# A nanobody against a Planctomycetota response regulator

The target is a response regulator from Planctomycetota, or possibly one domain of it.

Target sequence: MLAKQAAMSRRGTVLLVDDNELFRESLADLLALEGAEICEAANGREALEKAKSRALDLAVLDLNLPDTTGVKVYSEIVRVQPTPCIFMTAEAEAALVDEAFELHPLELLRKPFEIGVFRDLVRRVLFGK

Starting nanobody, numbered sequentially along the chain: QVQLQESGGGLVQAGGSLRLSCAASGRTSSIKAMGWFRQAPGKEREFVATIDSDAFFVYYTDSVKGRFTISRDNAKNTVYLQMNSLKPDDTAVYYCAAAEKGSFEYYVESEFDYWGQGTQVTVSS

Backbone model:
């Protein structure tokens, strides 16, 4: 049939990890409006399962997860696939923040954060500006 | 259906601080964002700072970043604007505003459905 209709826009795939369901849903809605595909996870175990099962273009990770830290999750993700990341945190935990920066994230965002900063980062990584 | 009451305005010397408050009453469960706009004499009203009802995101106009901090007390349906390092250019009537619609553009005036009467902030040199 119409193979010429098979051409389609590539969508960036984002792994979004945060245990706060309302916050995660809000951020997923934003990412969807930007045209991304979203894999959501509420904890580190789920995040790693999804990182092993599909290609990712960006990881967005809360530093504090119910079962582990975002630092540990990201360290395992990069063993599976090279992925840029954005870390998020509600509180400044100096030692954990220092560990996070050693992984060279695109940014560490402190909640509440300016949505424009997040949106601009996503646009640059996934869609080239 | 929603009423907004500003307080905390006044006269302050340059370099000083003020804290504005805005209390919402009425059907407050429908509010998705609150914040502040300001209007200086002879100028259009401009965005200053807003925060969504869950306090996940904040928005600031560039000229106030690092000097103003918006915050929210969910138990009281009240938002605060801590204004530090005030400059004469910050002189304006400050209006509280509230939005009922979900949006990611809470820096756009047309997204806001309810407005307070305004409170005067005057910064002397």
């Amino acid at each position: 049939m119409l193979a010429k209709q098979a051409a389609m826009s590539r969508r960036g795939t984002v792994l979004l990890v945060d245990d706060n369901e309302l916050f995660r849903e809000s951020l997923a809605d934003l990412l969807a409006l930007e045209g991304a595909e979203i894999c959501e996870a509420a904890n580190g175990r789920e995040a790693l399962e999804k990182a092993k099962s599909r290609a990712l273009d960006l990881a967005v990770l809360d530093l504090n997860l119910p079962d582990t830290t975002g630092v540990k999750v990201y360290s395992e993700i990069v063993r599976v696939q090279p992925t840029p990341c954005i870390f998020m945190t509600a509180e400044a935990e100096a030692a954990l923040v220092d560990e996070a920066f050693e992984l060279h994230p695109l940014e560490l965002l402190r909640k509440p954060f300016e949505i424009g900063v997040f949106r601009d980062l996503v646009r640059r990584v996934l869609f080239g500006k | 259906q929603v009423q907004l009451q500003e307080s905390g305005g006044g006269l302050v010397q340059a370099g000083g601080s003020l804290r504005l408050s805005c209390a919402a009453s009425g059907r407050t469960s429908s509010i998705k964002a609150m914040g502040w706009f300001r209007q200086a004499p002879g100028k259009e009203r401009e965005f200053v700072a807003t925060i969504d009802s869950d306090a996940f995101f904040v928005y600031y106009t560039d000229s106030v970043k690092g000097r103003f901090t918006i915050s929210r007390d969910n138990a009281k349906n009240t938002v605060y604007l801590q204004m530090n390092s005030l400059k004469p250019d910050d002189t304006a009537v400050y209006y509280c505003a509230a939005a009922e619609k979900g949006s990611f553009e809470y820096y756009v005036e047309s997204e806001f459905d309810y407005w307070g009467q305004g409170t005067q902030v005057t910064v002397s040199s």

Every structure and outcome here reflects how a prediction model sees the interface, and none was measured in a laboratory.

## CDR2 and CDR1

Round 1 makes V58N/Y59T in CDR2, and the pair comes out far behind the starting design in the prediction. Originally, binder Val58 rests against target Pro112 and Phe113 and shares a backbone hydrogen bond with Phe113, while binder Tyr59 lies against target Ile115. The variant has no reliable placement on the target. Putting small polar side chains against these nonpolar residues probably costs hydrophobic contact, though the blame cannot be divided between the substitutions. The starting design remains the incumbent, the best so far.

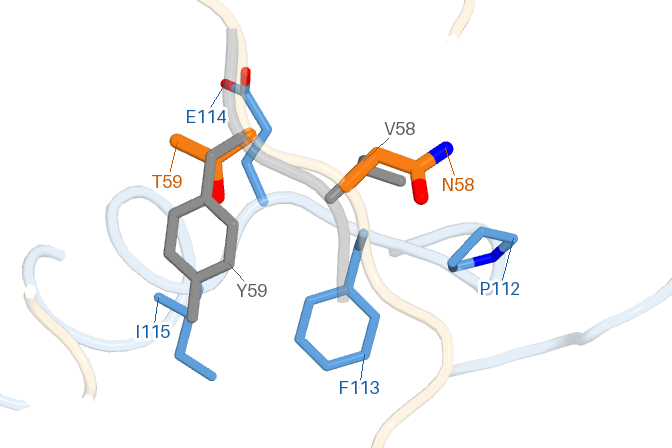
V58N/Y59T laid onto the earlier pose beside target Pro112, Phe113, Glu114 and Ile115, with old side chains gray, new ones orange and target residues blue. Here and below, any dashes link polar atoms that lie close in one sampled model; the description keeps to bonds found in a majority of the models.

Round 2 tries A33G in CDR1, which is predicted to bind better. Neither alanine nor glycine here touches the target consistently, but binder Phe104, in CDR3, gains a contact with target Ile115. Removing the methyl group may let the neighboring loops settle differently, an indirect effect that the contacts cannot confirm. A33G is carried forward.

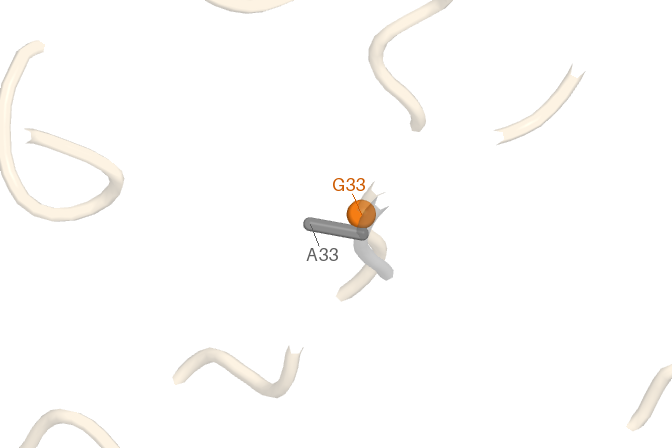
A33G, with no target residue near enough to be drawn.

## CDR2 against the target's helix and loop

With F56Y in round 3, predicted binding is greatly reduced. Binder Phe56 sits against Leu22, Phe23 and Ser26 on a target helix, whereas the tyrosine variant finds no dependable pose. Tyrosine adds only a hydroxyl, so the site may lack either room for it or a partner to replace the water it would shed. Phe56 stays.

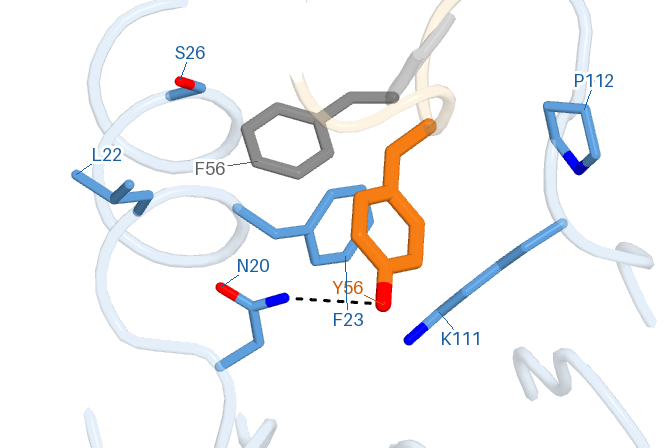
F56Y among target Asn20, Leu22, Phe23, Ser26, Lys111 and Pro112.

Round 4 brings A55V, also in CDR2, and it scores above the incumbent. Binder Ala55 only grazes target Pro112, while valine packs against it. Proline's ring offers a nonpolar surface, and the extra methyl groups plausibly close a small gap beside it. The incumbent now carries A33G/A55V.

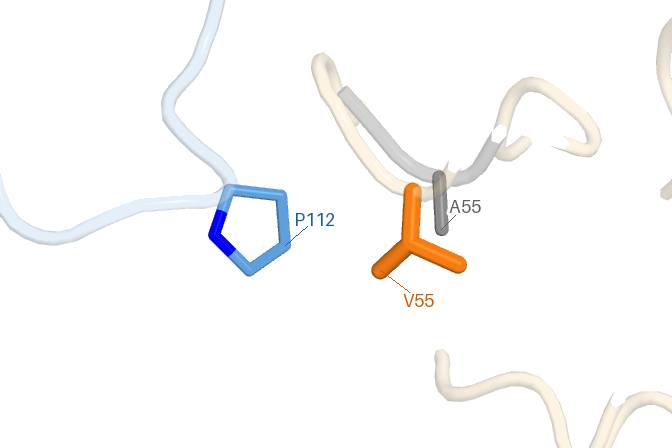
A55V next to target Pro112.

F56I/V58N, in round 5, is predicted to bind far worse. In the incumbent, binder Phe56 covers target Leu22, Phe23 and Ser26, and binder Val58 meets target Pro112, Phe113 and Glu114. Both also hydrogen-bond through their backbones to target Phe113. After the change, the model cannot place the nanobody with confidence. Losing a flat ring or gaining a polar amide could each disturb this close fit, and the pair is dropped.

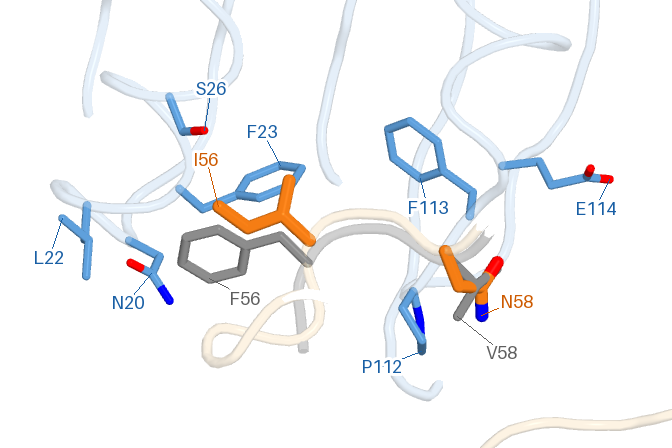
F56I/V58N laid onto the earlier pose, near target Leu22, Phe23, Ser26, Pro112, Phe113 and Glu114.

Round 6 combines F57L/V58Y and falls far below the incumbent in the prediction. Binder Phe57 nestles among target Phe23, Leu27, Phe113 and Ile115, bridging the helix and the loop region that binder Val58 runs along. No convincing complex emerges for the variant. Leucine may underfill that hydrophobic site, or tyrosine may be too bulky beside the loop. Neither is kept.

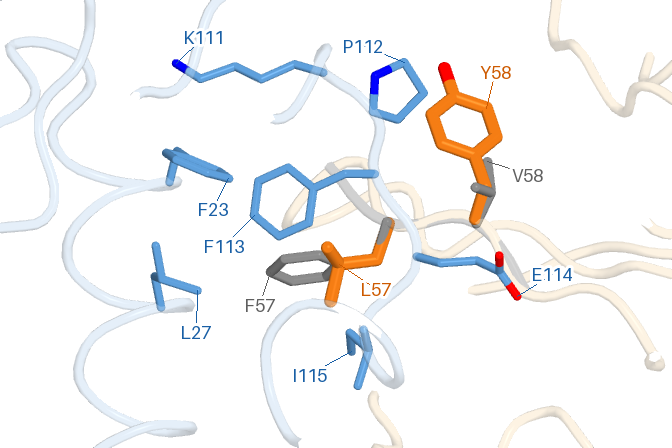
F57L/V58Y laid onto the earlier pose, near target Phe23, Leu27, Pro112, Phe113, Glu114 and Ile115.

## Binder Tyr59 and CDR3

In round 7, Y59F/E105W comes out far behind in the prediction. Binder Tyr59 leans on target Ile115, and binder Glu105, in CDR3, has no persistent target contact. The variant's placement is uncertain. Phenylalanine retains the ring, making the swap of an acid for bulky tryptophan the more drastic chemical change, but this pair cannot show which matters. The incumbent stands.

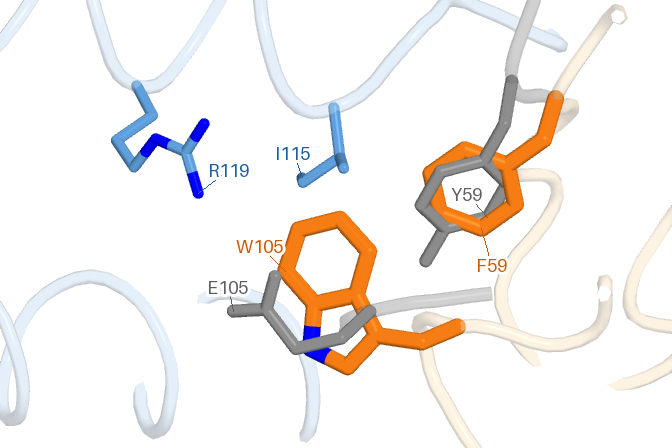
Y59F/E105W with target Ile115 and Arg119.

Round 8 tests Y59H alone, and predicted binding is reduced. Where tyrosine packs against target Ile115, histidine only brushes Ile115 and Glu114. Its neighbors adjust: binder Phe56 trades target Ser26 for Asn20, and binder Phe57 picks up Ser26. Binder Val58 and framework Tyr60 lose their packing on target Glu114, although Tyr60 gains a backbone hydrogen bond to it. The smaller, more polar ring seems to cover Ile115 less well, so Tyr59 is retained.

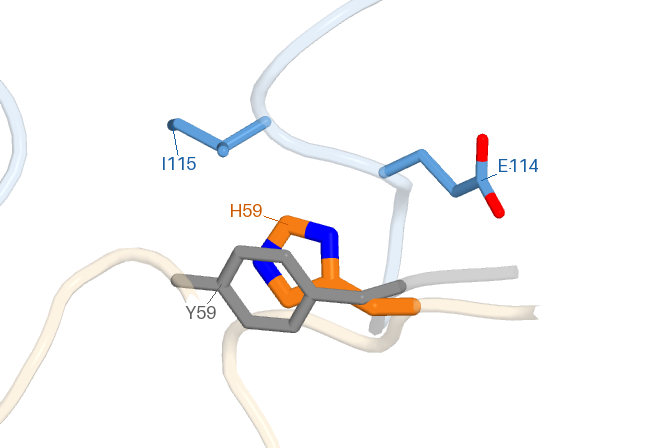
Y59H beside target Glu114 and Ile115.

E105V, the substitution in round 9, scores far below the incumbent. Binder Glu105 has no stable contact to lose, yet the valine variant cannot be positioned reliably, so the contacts do not explain the result. The glutamate may support the shape of CDR3 or offer a favorable charge near target Arg119. Either idea would also fit round 7, and Glu105 stays.

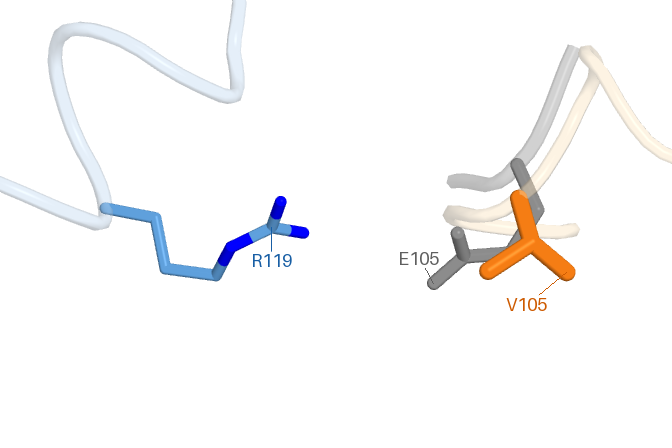
E105V near target Arg119.

## The aromatic side chains of CDR2 and CDR3

Round 10 pairs F56L/Y107K, and the variant is predicted to bind far worse. Binder Phe56 supplies its helix packing and its backbone bond to target Phe113, while binder Tyr107, in CDR3, just reaches target Arg119. The variant yields no trustworthy pose. Leucine may not reproduce the ring's fit, and lysine may be repelled by the arginine. Both are discarded without their effects being separated.

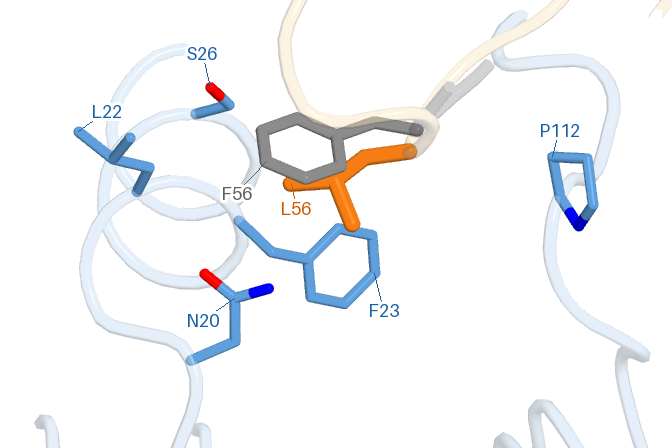
F56L with target Asn20, Leu22, Phe23, Ser26 and Pro112.

For F56R in round 11, predicted binding drops sharply. The arginine variant has no well-defined pose to replace the one in which binder Phe56 lies against target Leu22, Phe23 and Ser26. Burying a charge on that largely nonpolar patch is likely costly. Together with F56Y, this suggests that the site favors phenylalanine's particular shape and lack of polarity. The incumbent is unchanged.

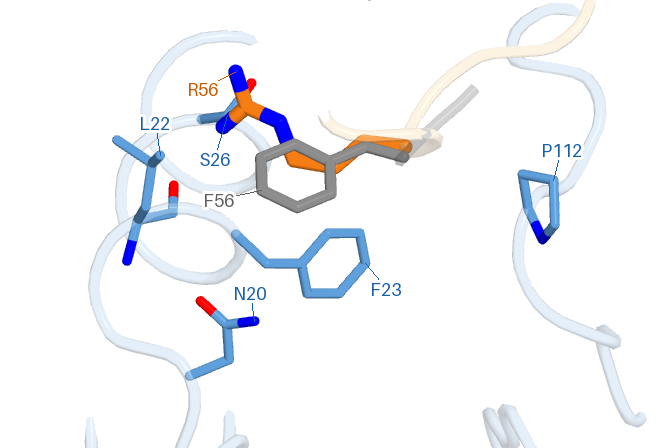
F56R laid onto the earlier pose, near target Asn20, Leu22, Phe23, Ser26 and Pro112.

Round 12 introduces F104D/Y107R, which lands far behind in the prediction. Binder Phe104 spreads across target Asp29, Leu30, Leu33 and Ile115, and binder Tyr107 skims target Arg119. The model settles on no arrangement for the variant. Aspartate would give up hydrophobic packing and approach the target's acidic Asp29, while arginine would sit near another positive charge. Either could be responsible, and neither is carried forward.

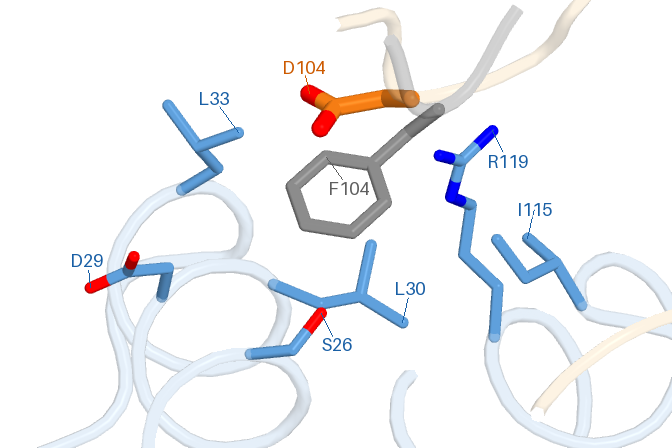
F104D laid onto the earlier pose, near target Ser26, Asp29, Leu30, Leu33, Ile115 and Arg119.

## The edge of CDR2 and the target loop

Round 13 makes D54H, and predicted binding is essentially unchanged. Aspartate and histidine at this binder position both make only glancing contact with target Leu22. A side chain on the rim probably remains mostly in water, where its charge and shape matter less. The incumbent keeps Asp54.

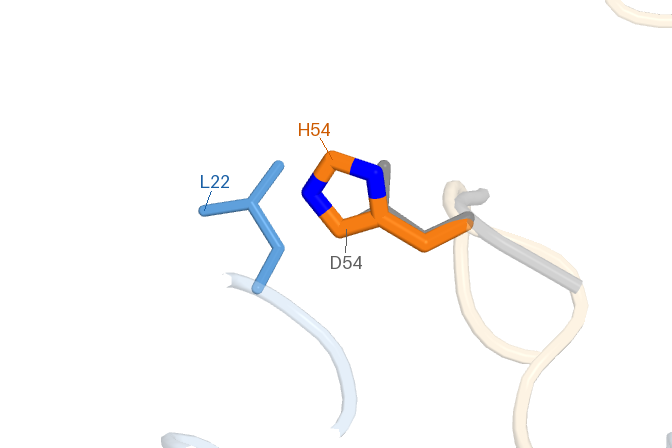
D54H beside target Leu22.

V58K, in round 14, scores far below the incumbent. Binder Val58 packs along target Pro112, Phe113 and Glu114 and holds its backbone bond to Phe113, but with lysine no credible pose remains. The nearby target glutamate apparently does not make a positive charge welcome. This position seems to need nonpolar packing, and lysine is not adopted.

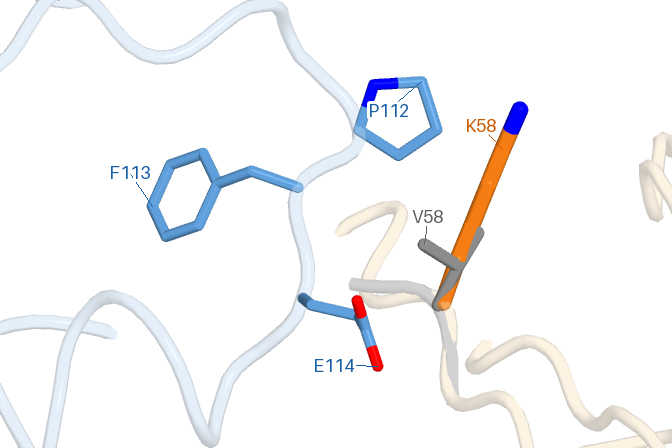
V58K laid onto the earlier pose, beside target Pro112, Phe113 and Glu114.

Round 15 joins V58L/Y107H, and the pair comes out far ahead in the prediction. Binder Leu58 keeps the packing on target Pro112 and Phe113, loses that on Glu114, and extends its backbone hydrogen bonding to Ile115 as well as Phe113. Binder His107 has no lasting contact, where tyrosine lightly touched target Arg119. Leucine may seat the CDR2 backbone better against the target, but neither substitution is tested alone, so the credit belongs to the pair. Both enter the incumbent.

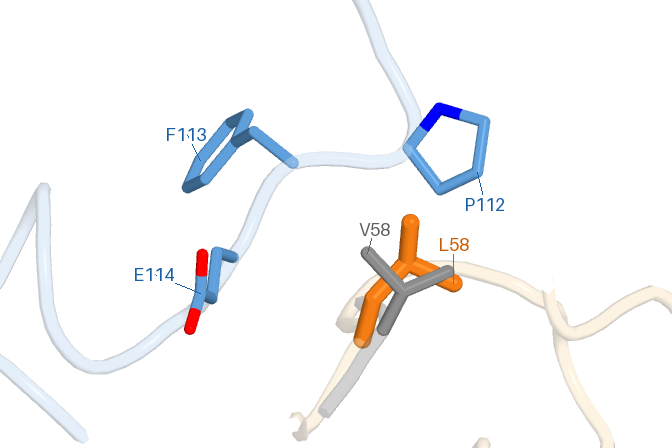
V58L against target Pro112, Phe113 and Glu114.

## The whole complex

The best design overall carries A33G/A55V/V58L/Y107H. It is predicted to bind far better than the starting nanobody, with a confidently modelled interface.

Final sequence: QVQLQESGGGLVQAGGSLRLSCAASGRTSSIKGMGWFRQAPGKEREFVATIDSDVFFLYYTDSVKGRFTISRDNAKNTVYLQMNSLKPDDTAVYYCAAAEKGSFEYHVESEFDYWGQGTQVTVSS

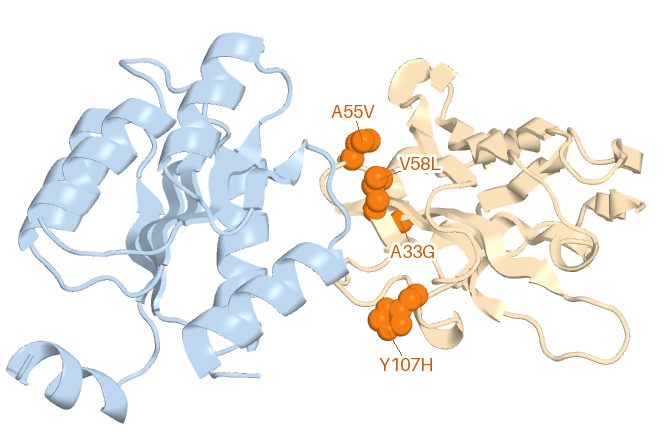
The final complex, with the target pale blue, the binder pale orange and side chains that differ from the start shown as orange spheres.

## What this target wants from a binder

The predictions favor a hydrophobic CDR2 whose backbone pairs with target Phe113 and Ile115. On the binder, they favor phenylalanine at 56 against target Leu22 and Phe23, valine at 55 against target Pro112, and tyrosine at 59 over target Ile115. Binder position 58 suits a medium-sized aliphatic residue, with leucine best in the company of His107. Binder Phe57 and Phe104 fill the other hydrophobic patches, although each was replaced only within a pair.

Polar contacts border this core. In the final model, binder Tyr60 packs against target Glu114, and binder Lys65 forms a salt bridge with it. Target Arg119 makes a backbone hydrogen bond with binder Phe104 and a salt bridge with binder Glu105, which supports keeping that acid. Glycine is favored at binder position 33, while 54 tolerates histidine.

The predictions argue against added polarity or charge at binder positions 56 and 58, histidine at 59, and hydrophobic replacements for Glu105. Aspartate at binder position 104 and lysine or arginine at 107 are also suspect, though that evidence comes only from paired substitutions.